Client: The target is the archaeal phosphomevalonate dehydratase small subunit: MKELNGRIISKGVVEGEAIISKSPISFLGGVNEEGIVTDKENELFGKSIANKIFVFPSGKGSTVGSYVIYGLAKRGLLKGMVNFESEPIVATGAILGKIPLVDKVNIDEIKDGDIVVVDGNTGTVKIKEQ

The starting antibody Fv is: VH: QVQLVQSGAEVKKPGSSVKVSCKASGGIFSFLIISWVRQAPGQGLEYLGEVAPLFGLTNYNKKFKGRVTITADKSTSTAYMELSSLRSEDTAVYYCARLYPIPLLVKDTRAYWGQGTMVTVSS VL: DVVMTQSPLSLPVTLGQPASISCRSSQSVVLGDGNIMFNWFQQRPGQSPRRLIYKASNRDSGVPDRFSGSGSGTDFTLKISRVEAEDVGVYYCMQSAQTPLTFGQGTKLEIK

Structure prediction before any mutation:
């Protein structure tokens, strides 16, 4: 069990399989209402982030991205998030959608498919061994 | 259909502040991203910033160096734009507008503009 | 910030003749899913702006079919197939792919 320290952005504790975007993501135009990555330039194109811990370096794009995150949360399609930096767009969407989010995490230490615990109450991310 | 109605014209002295209101009707206010755009006499359109009322989330044009504050009051369906430390070059017509819909939450894709509010800054 | 550059800035046109206005963005205004966040607005003298075209090529409700938009990526064009007297005004392009929203400088259309 490896523990990473970060900053609390949105409270709650969740466990799930990590899915990792190596590039900044725009939720507007980059993830659809079903949780499928729609950005053709992203390595996750066509893959679902539903029921996973979404790991990414940062968000980008317009204020509408907060509404996309909120909508995914209300549909039960977004379990938790970990990133290096949370912009107001991502942070606001996570908080209002009640999605646990820890940022300031060295996401290079998380591998695709890792089972991780995102603890938004303490600001920690635990990587479970299989 | 959305209607945006703005407060009336104002005459202000340099160094003071102005607060323009924009009352929305005909839509779900929480889903109306309200943008503020100004136009100096004989000049083009200049974006000031916006507010997403559901979240109170704002975004500002950095040109104004923190002089702009945009807020939304969900209880009255009214957005506000306040510009502080006024200068003569801030003389303009100020518009509120809904310039783009939120995809999949809002079916009405049309753009809506307020009637404009003339703000004159003079000694 | 995305810079929007229009040309020409002044467009005198003979009634009944075609008109064409170009707009270039400093970076792509196409979202990852292919949606083009590019708009054309018309401002008649003394009026609030009115949107003509959204998503680069879709006419808004009530806009005459003599107006058409085209382009993708960074290069966009508004065409008026036959200019009428009521088309006098200033035309602005705008991108909504990124905040802050940004406008072109405007193209003033006048009748010769």
């Amino acid at each position: 069990m490896k523990e990473l320290n970060g900053r609390i952005i949105s409270k709650g504790v969740v466990e799930g399989e990590a899915i990792i975007s190596k590039s900044p993501i725009s939720f507007l135009g980059g993830v659809n209402e079903e949780g499928i990555v729609t950005d053709k330039e992203n390595e996750l194109f066509g893959k679902s982030i539903a029921n996973k811990i979404f790991v990414f370096p940062s968000g980008k794009g317009s204020t509408v991205g907060s509404y996309v995150i909120y909508g995914l949360a209300k549909r039960g399609l977004l379990k938790g998030m970990v990133n290096f930096e949370s912009e107001p767009i991502v942070a606001t969407g996570a908080i209002l959608g009640k999605i646990p989010l820890v940022d300031k995490v060295n996401i290079d230490e998380i591998k695709d498919g890792d089972i991780v615990v995102v603890d938004g109450n303490t600001g920690t991310v635990k990587i479970k061994e299989q | 259909q959305v209607q945006l109605v703005q407060s009336g014209a104002e005459v202000k002295k340099p160094g003071s502040s102005v607060k323009v209101s924009c009352k929305a009707s005909g839509g779900i206010f929480s889903f109306l991203i309200i943008s503020w755009v100004r136009q100096a006499p004989g000049q083009g359109l200049e974006y000031l910033g916006e507010v997403a009322p559901l979240f109170g989330l704002t975004n500002y044009n950095k040109k104004f160096k923190g002089r702009v504050t945009i807020t939304a009051d969900k209880s009255t369906s009214t957005a506000y734009m306040e510009l502080s430390s006024l200068r003569s070059e801030d003389t303009a017509v100020y518009y509120c507008a809904r310039l783009y819909p939120i995809p999949l939450l809002v079916k009405d894709t049309r753009a809506y503009w307020g009637q404009g509010t003339m703000v004159t800054v003079s000694s | 910030d995305v810079v929007m550059t229009q040309s020409p800035l002044s467009l005198p046109v003979t009634l009944g003749q075609p008109a064409s206005i170009s707009c270039r963005s400093s970076q792509s205004v196409v979202l990852g899913d292919g949606n083009i966040m590019f708009n054309w607005f018309q401002q008649r003298p003394g009026q609030s702006p009115r949107r003509l075209i959204y998503k680069a090529s879709n006419r808004d409700s009530g806009v005459p079919d003599r107006f058409s938009g085209s382009g993708s990526g960074t290069d966009f064009t508004l065409k008026i197939s036959r200019v009428e007297a009521e088309d006098v005004g200033v035309y602005y392009c705008m991108q909504s792919a990124q905040t802050p929203l940004t406008f072109g400088q405007g193209t003033k259309l006048e009748i010769k």

Consultant: All structures and outcomes here are computed, not measured.

Client: Numbering sequentially along the binder's heavy (H:) and light (L:) chains, the first candidate changes H:serine 30 to aspartate and H:leucine 104 to phenylalanine. What happens?

Consultant: Computed binding goes up sharply, making this the reference. H:Asp30 keeps the backbone hydrogen bond to target Tyr67. H:Leu104 touches only target Glu33, whereas H:Phe104 also reaches Asn32 and Val68. The larger ring plausibly helps, though neither change is tested alone.

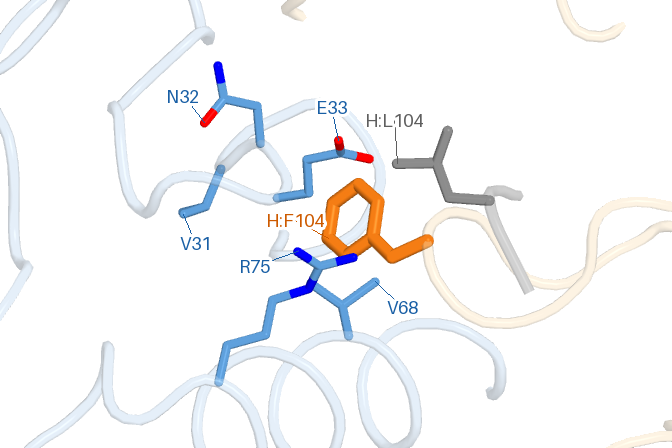
H:leucine 104 to phenylalanine, old side chain gray and new orange, with target Asn32, Glu33 and Val68 in blue. Throughout, dashed lines are the polar contacts of just the one model drawn; some don't hold up in repeat predictions, and the text doesn't count them.

Client: What about H:phenylalanine 55 to valine with H:proline 103 to glycine?

Consultant: The pair is predicted to be deleterious. H:Phe55 nestles among target Ser66, Tyr67, Tyr70, Thr92 and Leu96; valine meets Ala91 and Ile95 instead, in an altered pose. H:Gly103 gives up proline's contacts with target Leu28 and Val64 and merely grazes Tyr67.

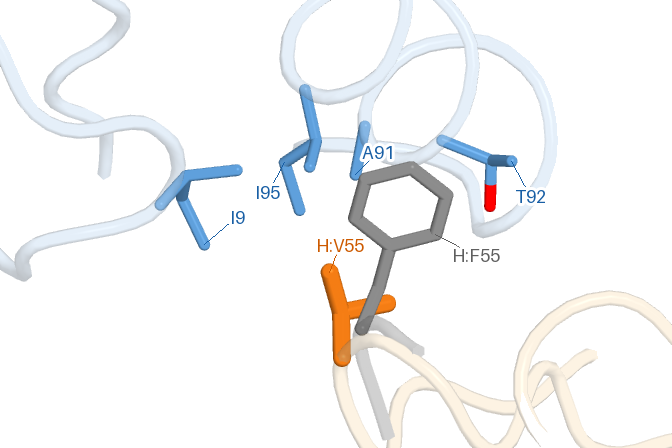
H:phenylalanine 55 to valine near target Ala91 and Ile95, with the old binder overlaid on the new pose.

Client: And H:phenylalanine 55 to histidine with H:isoleucine 102 to methionine?

Consultant: Computed binding goes down. The binder sits differently, with H:His55 hydrogen-bonding to target Thr92 and the Pro88 backbone, while H:Met102 trades target Tyr67 for Thr92. The polar bonds apparently cannot replace the original packing.

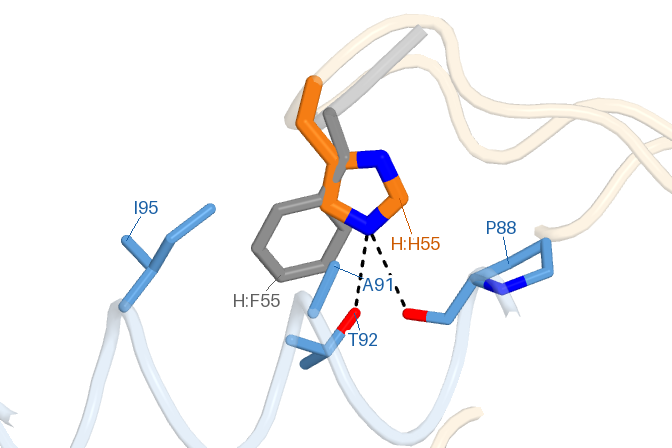
H:phenylalanine 55 to histidine near target Pro88 and Thr92, with the old binder overlaid on the new pose.

Client: How does H:phenylalanine 55 to tyrosine fare alone?

Consultant: It is expected to reduce affinity greatly. Of phenylalanine's partners, tyrosine keeps only target Leu96. H:Ile33 also loses target Tyr67, and H:Leu54 loses target Tyr70. The site seems to accommodate an added hydroxyl poorly.

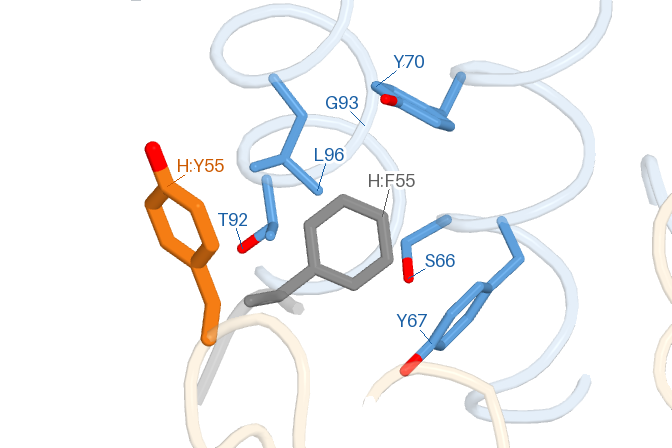
H:phenylalanine 55 to tyrosine among target Tyr67, Tyr70, Thr92 and Leu96.

Client: Next, H:isoleucine 33 to aspartate with L:leucine 31 to glycine?

Consultant: Computed binding drops steeply. H:Asp33 keeps target Val64 and hydrogen-bonds to Thr63, but loses Tyr67. L:Gly31 lacks the side chain that rests on target Leu28 and Gly29. Both changes remove hydrophobic surface, so either could be responsible.

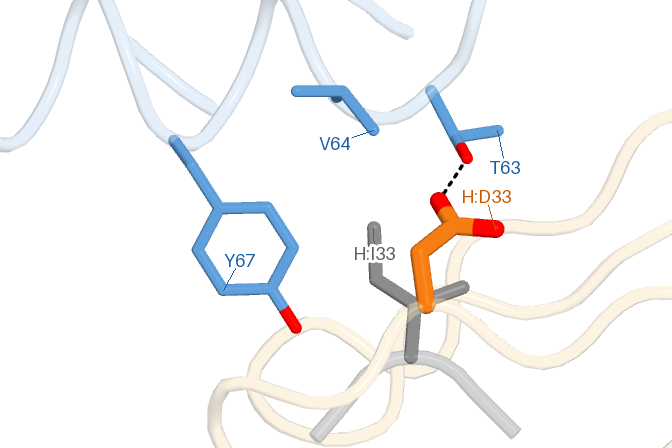
H:isoleucine 33 to aspartate beside target Thr63, Val64 and Tyr67.

Client: What follows from H:isoleucine 102 to aspartate and L:glycine 32 to alanine?

Consultant: They are predicted to be strongly deleterious. H:Asp102 and H:Leu105 both lose target Tyr67, whose ring probably prefers hydrocarbon to a carboxylate. L:Ala32 touches target Asp39 but forfeits glycine's backbone hydrogen bond with Lys40.

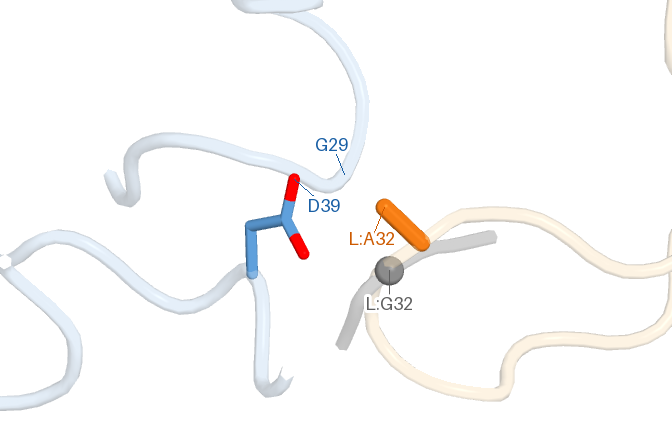
L:glycine 32 to alanine near target Gly29 and Asp39.

Client: And H:glycine 56 to glutamine with L:leucine 31 to arginine?

Consultant: Reduced affinity is expected. Neither H:Gly56 nor its replacement steadily touches the target, and L:Arg31 retains target Leu28 and Gly29. Elsewhere, H:Leu54 loses target Leu96 but gains a backbone hydrogen bond to Tyr67. These contacts offer no clear explanation.

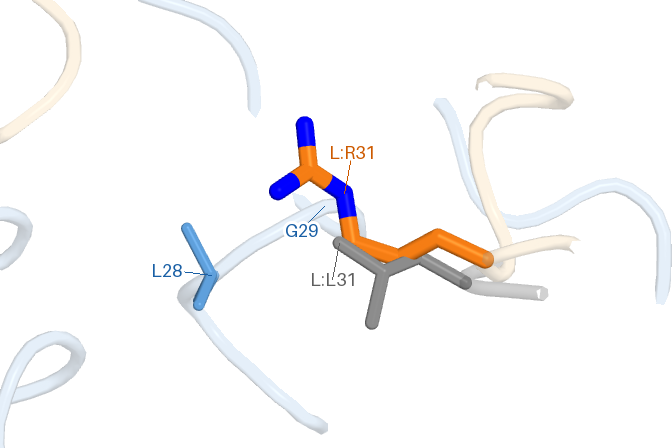
L:leucine 31 to arginine beside target Leu28 and Gly29.

Client: What does H:isoleucine 102 to proline do?

Consultant: It is predicted to be neutral, so the first candidate remains the reference. Proline lies against target Tyr67 as isoleucine does. H:Pro103 gains target Val68 while H:Ile33 loses target Val64, perhaps an even trade.

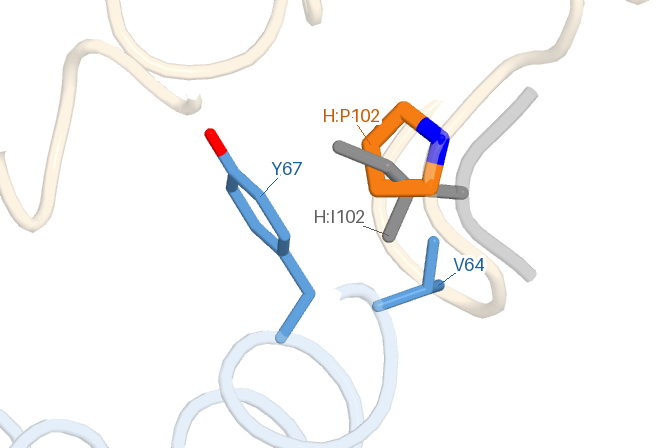
H:isoleucine 102 to proline beside target Val64 and Tyr67.

Client: How about H:tyrosine 100 to arginine with H:proline 103 to glycine?

Consultant: Computed binding goes up, and both changes enter the reference. H:Arg100 keeps target Val64 and adds a hydrogen bond to Ser62. H:Gly103 loses proline's contacts, but H:Phe31 gains target Tyr70, and H:Phe104 exchanges target Asn32 for Gly71. Glycine may let the loop resettle, though the credit cannot be divided.

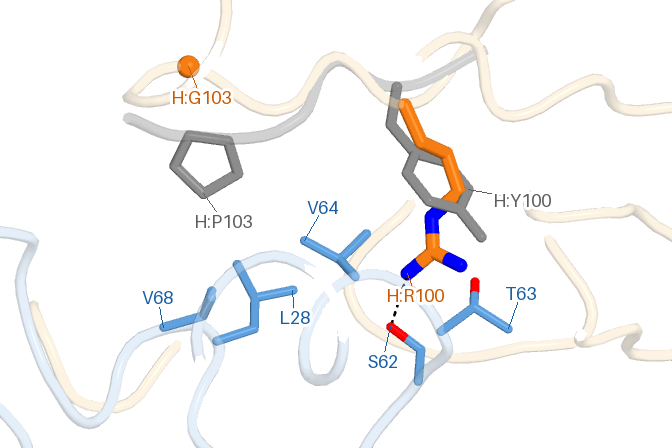
H:tyrosine 100 to arginine and H:proline 103 to glycine near target Leu28, Ser62 and Val64.

Client: Then H:phenylalanine 55 to leucine with H:arginine 100 to proline?

Consultant: A large loss of affinity is expected. No reliable pose emerges, so the new contacts are unknown. The changes remove the ring lying against target Tyr67 and Tyr70, and the side chain bonding to target Ser62.

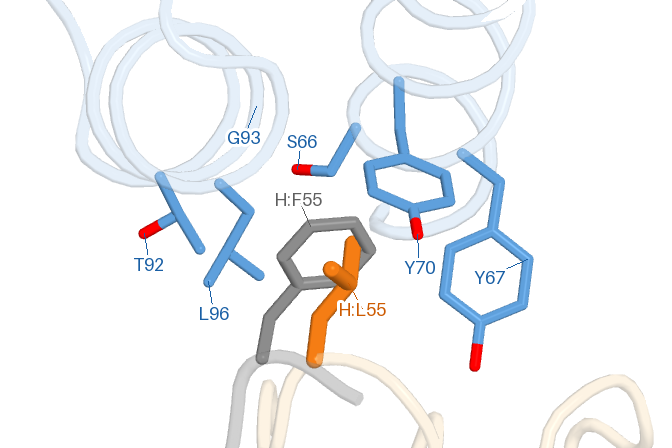
H:phenylalanine 55 to leucine with target Tyr67, Tyr70, Thr92 and Leu96.

Client: What of H:leucine 54 to valine and L:aspartate 33 to leucine?

Consultant: This candidate is predicted to be highly deleterious, and its placement is uncertain. In the reference, H:Leu54 reaches target Tyr67, Tyr70 and Leu96, while L:Asp33 pairs backbone to backbone with target Gly29. Disturbing either site could matter.

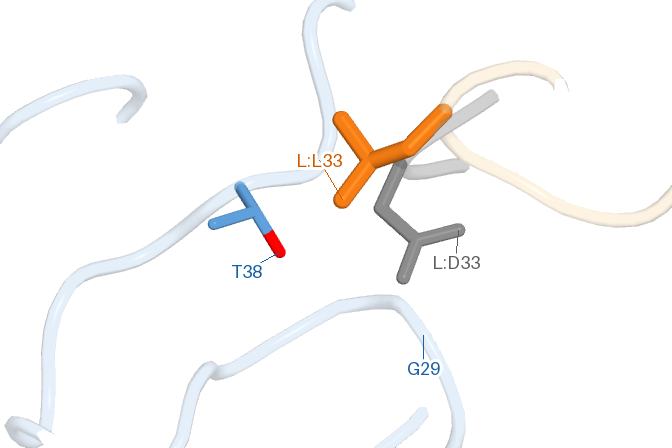
L:aspartate 33 to leucine with target Gly29 and Thr38.

Client: And L:aspartate 33 to histidine by itself?

Consultant: Computed binding falls sharply, again without a trustworthy pose. Although the hydrogen bond to target Gly29 uses the backbone, the side chain evidently matters; aspartate may hold this loop in a suitable shape.

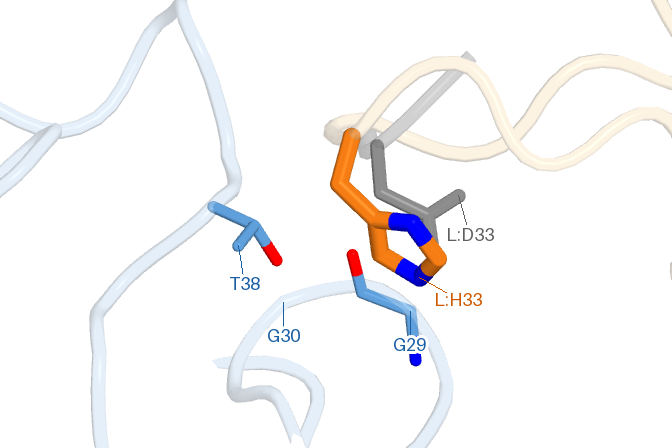
L:aspartate 33 to histidine with target Gly29, Gly30 and Thr38.

Client: What does H:isoleucine 102 to proline do in the current reference?

Consultant: Here it is predicted to be beneficial, and it is carried forward. Proline retains target Tyr67, while H:Phe104 gains target Leu72 and Arg75, and H:Leu105 gains target Gly71. With H:Arg100 and H:Gly103 present, the previously neutral proline may steer the loop along the target helix.

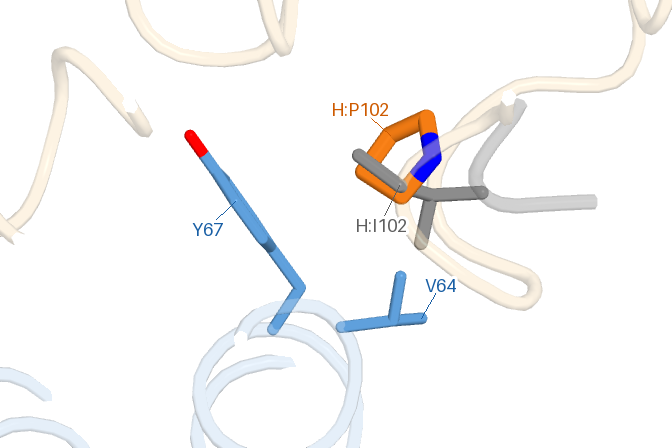
H:isoleucine 102 to proline next to target Val64 and Tyr67.

Client: And H:phenylalanine 55 to tyrosine with L:glycine 32 to tyrosine?

Consultant: Together they are expected to reduce affinity greatly. H:Tyr55 hydrogen-bonds to the target Thr63 backbone but loses Tyr70. L:Tyr32 touches target Ser26 and Asp39 and hydrogen-bonds to Lys60, but loses the backbone bond with Lys40. H:Ile33 also loses target Val64. The added contacts apparently fail to compensate.

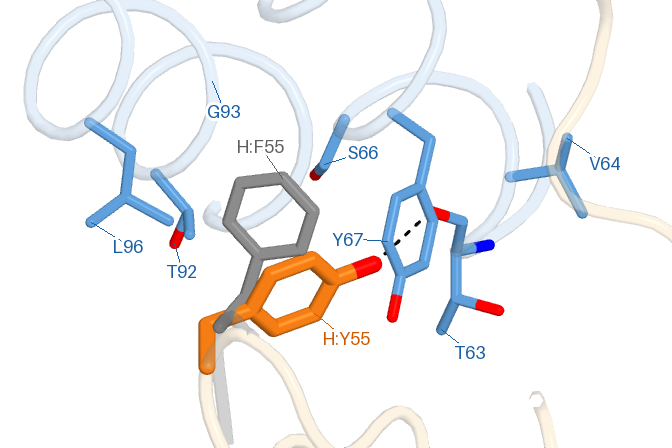
H:phenylalanine 55 to tyrosine among target Thr63, Ser66, Tyr67, Thr92 and Leu96.

Client: Which candidate ranks highest overall?

Consultant: The one combining H:Asp30, H:Arg100, H:Pro102, H:Gly103 and H:Phe104, with computed binding far above the start: VH: QVQLVQSGAEVKKPGSSVKVSCKASGGIFDFLIISWVRQAPGQGLEYLGEVAPLFGLTNYNKKFKGRVTITADKSTSTAYMELSSLRSEDTAVYYCARLRPPGFLVKDTRAYWGQGTMVTVSS VL: DVVMTQSPLSLPVTLGQPASISCRSSQSVVLGDGNIMFNWFQQRPGQSPRRLIYKASNRDSGVPDRFSGSGSGTDFTLKISRVEAEDVGVYYCMQSAQTPLTFGQGTKLEIK

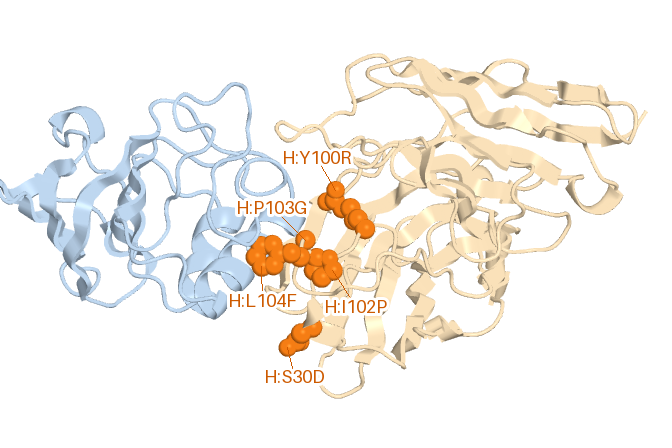
The final complex, target pale blue and binder pale orange, with side chains that differ from the start as orange spheres.

Client: So what does this target want from a binder?

Consultant: The predictions favor hydrophobic cover around target Tyr67, supplied by H:Phe31, H:Ile33, H:Leu54, H:Phe55, H:Pro102 and H:Leu105. The plain aromatic ring of H:Phe55 looks especially important, since every candidate replacing it ranks lower.

They also favor the large ring of H:Phe104 against the helix from target Val68 to Arg75, preceded by rigid H:Pro102 and flexible H:Gly103. The long side chain of H:Arg100 covers target Val64, although its bond to Ser62 is absent from the final model. H:Glu50 supplies a hydrogen bond to target Thr63.

On the light chain, they favor hydrophobic L:Leu31 against target Leu28, with L:Gly32 and L:Asp33 preserving backbone bonds to target Lys40 and Gly29. They disfavor candidates that enlarge that glycine, replace that aspartate, put carboxylates in place of the side chains covering target Tyr67, or gain hydrogen bonds at the expense of that packing.